The target is a putative lipoprotein from Microscilla.

Target sequence: MKKQKGENKMKVKLPLLILALTACTQLHAQTTIYVSKNFEKSGVIEYIHVALTHVSYWSSTNKKYIDLKTKVSPPVGLDTVQFPGSNAVYRIKETRQGLWLSHPNGKKQFFDLLPTTYISKDFEHKGVVEFLEVTGNSTVYKYYTSKNPHRKIQLQTVARDGKKFRFQVKFPGQKATYWLSYTATCDSDILCLHPDGRKQLFKYYYWVEGE

Starting minibinder sequence: MLEKYGVTEEVFLEYLLGPIGKTLKEEVGLSDEKISEIIFKAFDYAIKVARESGEDWTPADVKRKVQSAVRALIQ

Modelled complex:
């Protein structure tokens, strides 16, 4: 029934799944997502989602979000997590680069901080989505478009105005520069000021990347 | 007082009126007064940590630390 159309269903269903996840999390858009790949078994992807009021786990093996029981330690924050129905305790520690998960057996697993993605639709060309991807401390910006999603261009940071959270960037090999400004300090989009004075809004976008 | 640490009234209102404040009101059920208190304390902690690190923190770094502190304060 659905198994023979799995590829077609997956292609059509993936954009709908991303849209559904975005819609469900619009009120909580600033969930931090961490990803670990190939930790115990090759080909397995694991996510930890850290939201304000809950922490959830997902793996490609069971493809189901599991809300974890949390213990916090003020003022540090998250201390331990437990899966439902288990007494096994995992230590959890967020850092600027990612998240450390210490398993009960002593193994440590690192989850990378998922890059934050910002999107702009129909700015240069109708039907084209432009992406800004920000890794870690927002000093690394990558640009790509829906036409060439696998060709990510790392922008060069030319200047920083940290007082106003503004960063001047340029494409490699080009002299023209752009100013990237965060529109807020909490729930921010990125406003891009083009050399010709046009302003382009890149809106925060949450999505789950595959392998 | 928050202005001493680089937090303006505008920044504070962004947190209060944004997803963090809305979640505390709608999901946790806190009063506006309690929400303001929690966000203020969380910012105080986050800014202290950021300044002591000696590193350049981004809005995302600050927000993650504020969220971590808020999570601890609502337990």
């Amino acid at each position: 029934m659905k198994k023979q159309k799995g590829e077609n269903k997956m292609k059509v269903k993936l954009p709908l799944l991303i849209l559904a996840l975005t819609a469900c999390t619009q009120l909580h858009a600033q969930t931090t997502i961490y990803v670990s790949k190939n930790f115990e078994k090759s080909g397995v992807i694991e996510y930890i989602h850290v939201a304000l009021t809950h922490v959830s786990y997902w793996s490609s093996t069971n493809k189901k979000y599991i809300d974890l029981k949390t213990k916090v330690s003020p003022p540090v924050g998250l201390d331990t997590v437990q899966f439902p129905g288990s007494n096994a305790v995992y230590r959890i520690k967020e850092t600027r680069q990612g998240l450390w998960l210490s398993h009960p057996n002593g193994k440590k697993q690192f989850f990378d901080l998922l890059p934050t993605t910002y999107i702009s639709k129909d700015f240069e060309h109708k039907g084209v989505v432009e992406f800004l991807e920000v890794t870690g401390n927002s000093t690394v910006y990558k640009y790509y478009t829906s036409k060439n999603p696998h060709r990510k261009i790392q922008l060069q940071t030319v200047a920083r105005d940290g007082k106003k959270f503004r960063f001047q960037v340029k494409f490699p090999g080009q002299k023209a520069t752009y100013w990237l400004s965060y529109t807020a300090t909490c729930d921010s989009d990125i406003l891009c000021l083009h050399p010709d004075g046009r302003k382009q809004l890149f809106k925060y976008y949450y999505w789950v990347e595959g392998e | 007082m928050l202005e001493k640490y680089g937090v303006t009234e505008e920044v504070f209102l962004e947190y209060l009126l944004g997803p963090i404040g809305k979640t505390l009101k709608e999901e946790v059920g806190l009063s506006d007064e309690k929400i303001s208190e929690i966000i203020f304390k969380a910012f105080d902690y986050a800014i202290k940590v950021a300044r002591e690190s000696g590193e350049d923190w981004t809005p995302a770094d600050v927000k993650r630390k504020v969220q971590s502190a808020v999570r601890a304060l609502i337990q």

Every structure and binding effect described here is computed, not measured.

## Mutant 1: Y45F

Binder Tyr45, in helix 2, only grazes target Pro75 and Val76. What does Y45F do to the predicted strength of the complex?

Result: Nothing notable. Phe45 rests against target Pro75, while the binder shifts and loses packing with target Arg160 and Tyr182. The hydroxyl seems to matter little, and the starting design remains the running best.

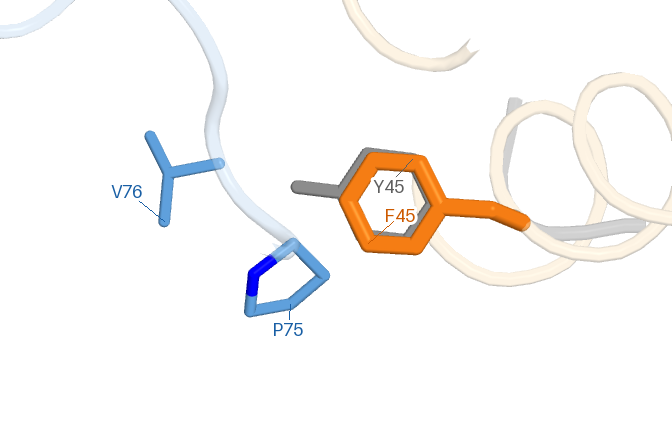
Y45F beside target Pro75 and Val76, with the old side chain gray, the new one orange and target residues blue. Each close-up shows one of several predicted models, with close polar atoms joined by dashes; a bond that most other predictions lack is treated as absent in the text.

## Mutant 2: R71F

Binder Arg71, in helix 3, hydrogen-bonds to the backbone of target Ala51 and Leu52 and lies against Val72 and Leu78. Is R71F expected to hurt binding?

Result: Yes, severely. The mutant cannot be placed reliably on the target. Phenylalanine offers a nonpolar surface, but probably cannot make up for arginine's hydrogen bonds.

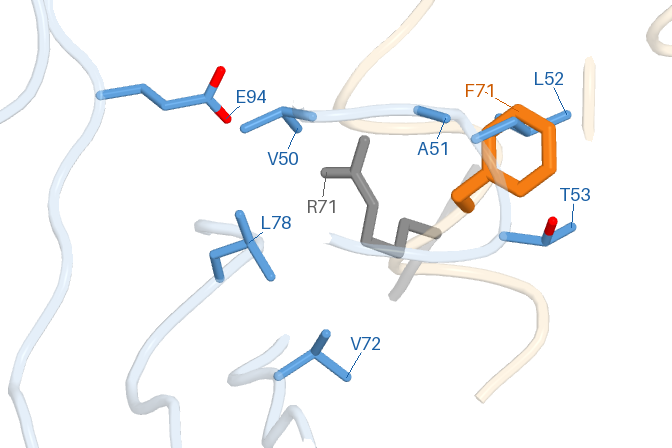
R71F, overlaid on the earlier pose, near target Ala51, Leu52, Val72 and Leu78.

## Mutant 3: E14K/Q67N/A72R

In binder helix 1, Glu14 touches target Ala184 and hydrogen-bonds to Thr185. In helix 3, Gln67 meets target Leu52, and Ala72 brushes target Val72, Pro74 and Gly77. True or false: E14K/Q67N/A72R is predicted to bind less tightly than the running best.

Result: True. No dependable pose emerges, so the new contacts are unknown, and the loss cannot be assigned to any one replacement.

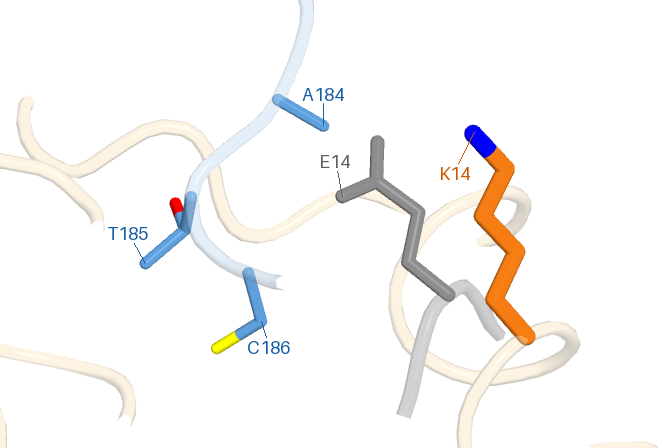
E14K with target Ala184, Thr185 and Cys186.

## Mutant 4: R64Y

Binder Arg64, in helix 3, lies against target Thr32 and Leu113. What consequence does R64Y have for modelled binding?

Result: It becomes weaker, and the binder's placement is uncertain. A rigid ring may fit poorly where the long, flexible arginine sits.

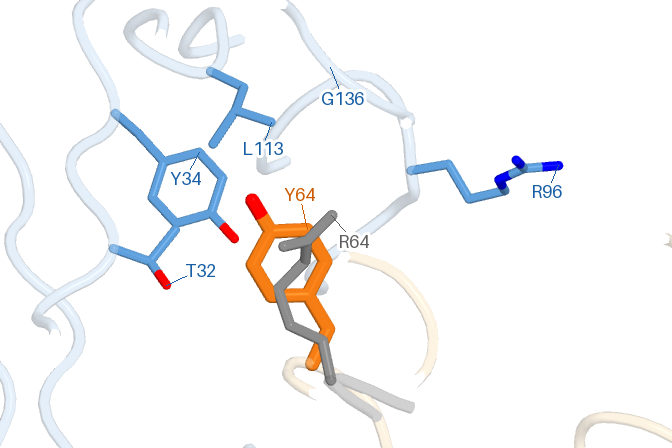
R64Y among target Thr32, Arg96, Leu113 and Gly136.

## Mutant 5: V11L

Binder Val11, in helix 1, touches target Thr185. Does predicted binding survive V11L intact?

Result: No, it weakens. There is no trustworthy pose to show why, though leucine's extra length may be awkward here.

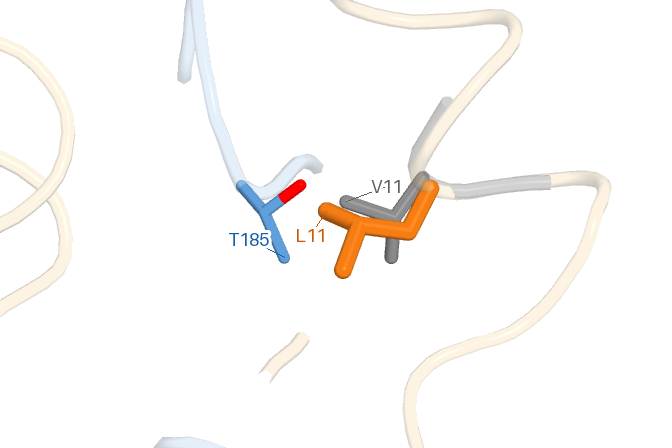
V11L, overlaid on the earlier pose, beside target Thr185.

## Mutant 6: G18H

Binder Gly18, in helix 1, has no consistent contact with the target. What does G18H do to the computed strength of the complex?

Result: It strengthens it, and this mutant becomes the running best. His18 only skims target Ala20 and Leu21, which hardly explains the gain. The binder also shifts: its Gly6 forms a backbone hydrogen bond with target Gly162, and its Val7 and Val11 reach target Phe165, while some contacts with target Ala184 and Thr185 disappear. The benefit may come from this repositioning, or from a steadier helix without glycine.

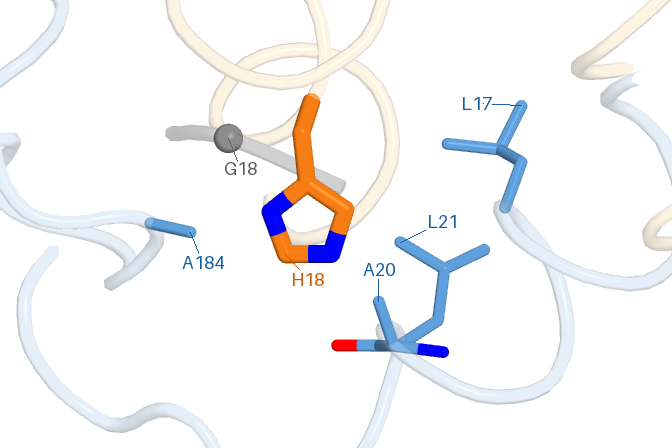
G18H near target Leu17, Ala20, Leu21 and Ala184, with the old binder overlaid on the new pose.

## Mutant 7: E55K

Binder Glu55, in a loop, forms a salt bridge with target Arg96. Would E55K hurt predicted binding?

Result: Yes, it suffers greatly, and no reliable pose is found. The likely cause is that lysine turns an attraction to target Arg96 into a repulsion.

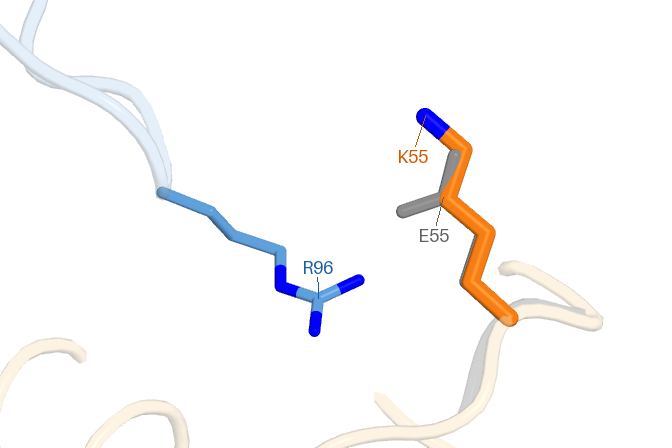
E55K with target Arg96.

## Mutant 8: Y5K

Binder Tyr5, in a loop near the N-terminus, lightly touches target Arg160 and Phe167. True or false: Y5K is modelled to bind less tightly than the running best.

Result: True. Lys5 keeps only a faint contact with target Arg160, although binder Pro19 gains packing against target Gln30. Losing the aromatic ring, or placing a positive charge near an arginine, may be responsible.

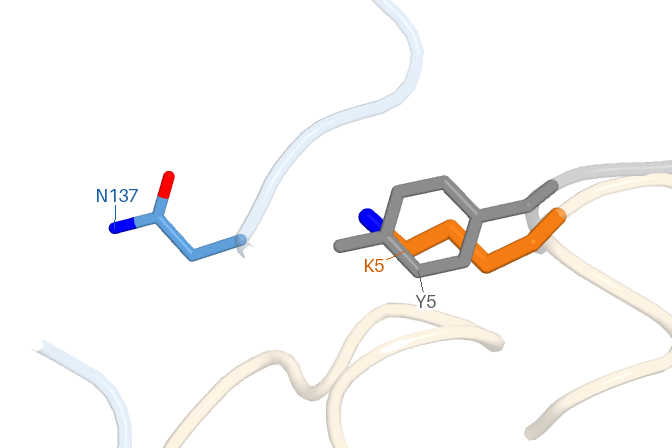
Y5K with target Asn137.

## Mutant 9: P19V

Binder Pro19, in helix 1, now makes only glancing contact with target Gln30 and Cys186. What consequence does P19V have for predicted binding?

Result: It becomes much stronger, and P19V joins G18H in the running best. Val19 nestles against target Gln30 and Asp187, and its backbone hydrogen-bonds to that glutamine. As the pose shifts, binder Thr8 gains a backbone hydrogen bond with target Gly162, binder Phe12 takes over from Val11 against target Phe165, and binder Asp61 meets target Asn137. Binder Tyr15 loses contacts with target Ala184 and Ser188. Proline lacks the amide hydrogen that a regular helix needs, so replacing it plausibly lets helix 1 seat better.

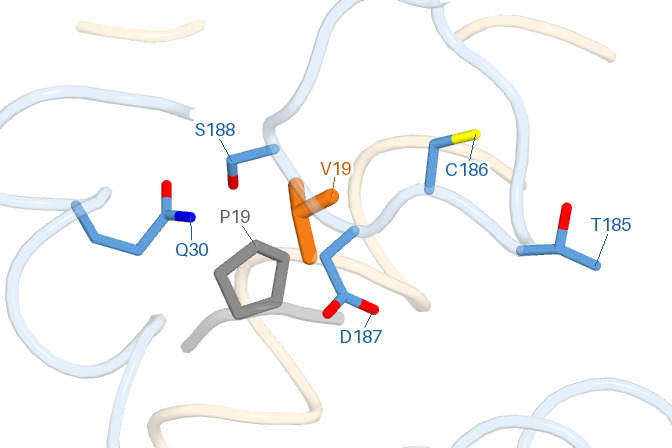
P19V with target Gln30, Cys186, Asp187 and Ser188.

## Mutant 10: Y5E/S68K/A72G

Binder Tyr5 now rests on target Thr139, and its backbone hydrogen-bonds to target Arg160. In binder helix 3, Ser68 hydrogen-bonds to the backbone of target Val76, and Ala72 fits against target Val72, Pro74, Pro75 and Gly77. Does computed binding survive Y5E/S68K/A72G intact?

Result: No, it weakens sharply, leaving no credible pose. The mutant removes a ring, enlarges a small polar residue and puts glycine in a helix, and this result alone cannot separate those effects.

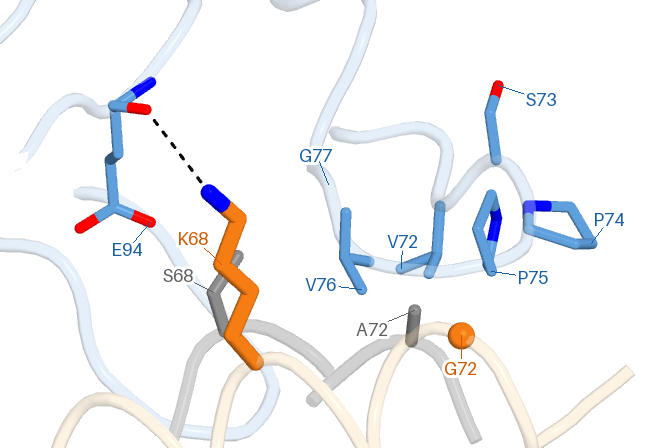
A72G and S68K with target Val72 through Gly77 and Glu94.

## Mutant 11: Q75H

Gln75, the binder's last residue, leans on target Val72. What does Q75H do to the predicted strength of the complex?

Result: It weakens it. His75 still leans on target Val72, so the contacts do not explain the loss.

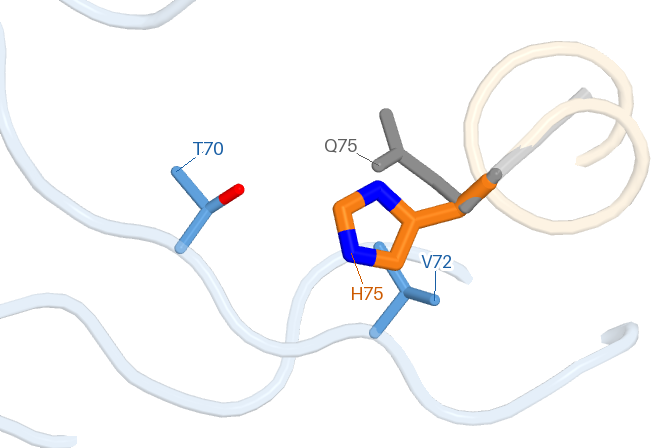
Q75H beside target Thr70 and Val72.

## Mutant 12: S68K

Binder Ser68 hydrogen-bonds from helix 3 to the backbone of target Val76. Is S68K on its own expected to hurt binding?

Result: Yes, badly. Lys68 touches target Gly77, but the serine's hydrogen bond is gone. Binder Val19 and Arg64 lose hydrogen bonds to target Gln30 and Arg96, respectively, and binder Arg71 leaves target Leu78. New packing with target Gly162 and Leu27 does not compensate. Lysine is probably too long for a spot so close to the target backbone.

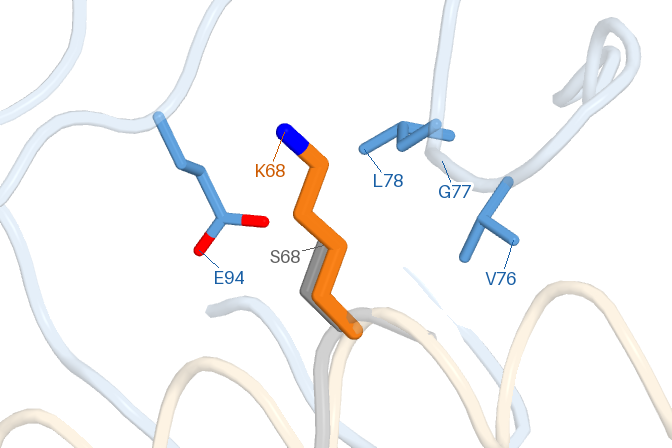
S68K with target Val76, Gly77, Leu78 and Glu94.

## Mutant 13: Y5E

Binder Tyr5 sits against target Thr139, with a hydrogen bond between its backbone and target Arg160. True or false: Y5E alone is predicted to bind less tightly than the running best.

Result: True, by a wide margin, and the binder has no well-defined pose. Since lysine and glutamate both do worse here, losing the tyrosine ring is a likelier shared cause than the sign of the charge. Y5E and S68K are each very costly alone, so the effect of A72G remains unknown.

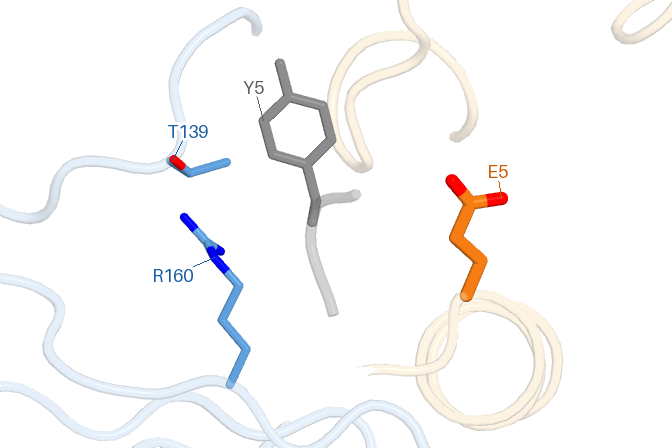
Y5E, overlaid on the earlier pose, with target Thr139 and Arg160.

## Mutant 14: V7I/E26K/E27H

Binder Val7, in a loop, contacts target Phe165. In binder helix 1, Glu26 grazes target Leu27, and Glu27 hydrogen-bonds to target Thr53. What consequence does V7I/E26K/E27H have for modelled binding?

Result: It becomes much weaker. Ile7 stays on target Phe165, Lys26 reaches target Cys24, and His27 lies against target Leu27 without the old hydrogen bond. Binder Tyr15 trades packing with target Tyr182 for a hydrogen bond to Ser188, and binder Ala72 loses target Gly77. The lost packing may contribute, but no single replacement can be blamed.

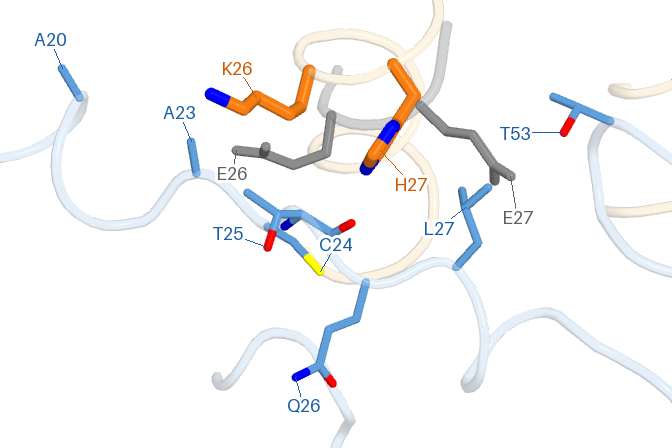
E27H and E26K with target Cys24, Leu27 and Thr53.

## Mutant 15: E27Q/A60F/Q67L

Binder Glu27 hydrogen-bonds to target Thr53. In binder helix 3, Ala60 touches target Gly136, and Gln67 hydrogen-bonds to target Gln30. Does predicted binding survive E27Q/A60F/Q67L intact?

Result: Yes, and it improves, so all three replacements enter the running best. Gln27 hydrogen-bonds to the backbone of target Leu27, Phe60 spans target Gly136, Thr139 and Tyr182, and Leu67 lies against target Gln30 and Leu52. Binder Lys63 and Ser68 gain hydrogen bonds to target Gln30 and Glu94, respectively, while binder Val19 loses its bond to target Gln30. Greater nonpolar burial is a plausible reason, though the credit belongs to the set.

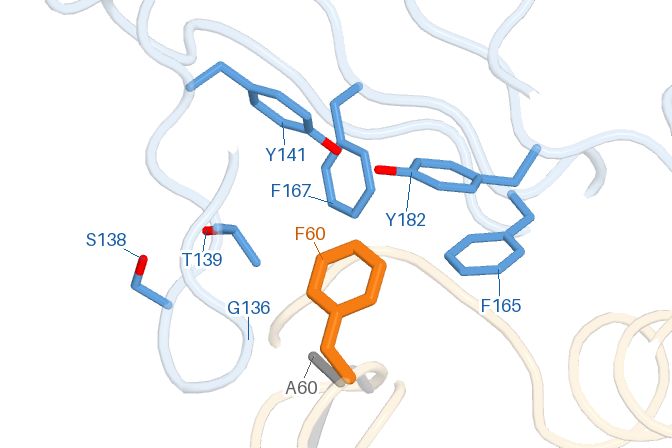
A60F among target Gly136, Thr139, Phe165 and Tyr182.

## What does this target want from a binder?

The best design overall is G18H/P19V/E27Q/A60F/Q67L. It is predicted to bind far better than the starting design, with a confidently modelled interface.

Final sequence: MLEKYGVTEEVFLEYLLHVIGKTLKEQVGLSDEKISEIIFKAFDYAIKVARESGEDWTPFDVKRKVLSAVRALIQ

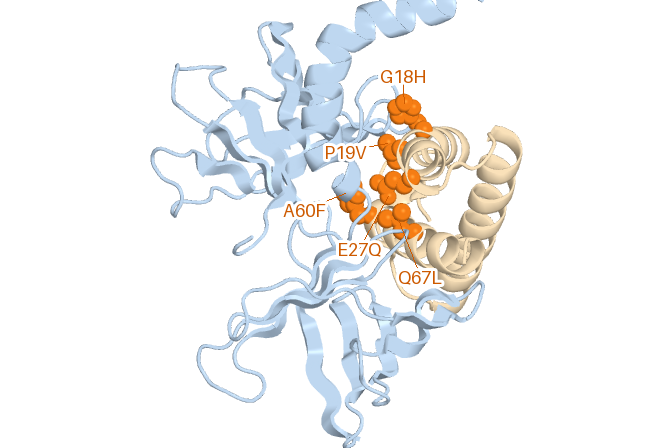
The final complex, with the target pale blue, the binder pale orange and side chains that differ from the start as orange spheres.

Along binder helix 3, the predictions favor a small hydrogen-bonding serine at 68 and arginines at 64 and 71, all of which bond to the target backbone in the final model. They also favor an acidic residue at binder position 55, facing target Arg96. Nonpolar Phe60 and Leu67, against target Tyr182 and Leu52, are favored as a group with the neutral, polar Gln27.

Toward the binder's N-terminus, the predictions favor aromatic Tyr5, and histidine and valine over glycine and proline at 18 and 19. In the resulting pose, the binder's first loop pairs with the backbone of target Gly162, while binder Val7, Phe12, Tyr15 and Pro59 gather around target Phe165.

The clearest things to avoid, by these predictions, are a charged residue at binder position 5, lysine at 55 or 68, and an aromatic ring in place of Arg64 or Arg71. Even the mild-looking V11L and Q75H carry a predicted cost.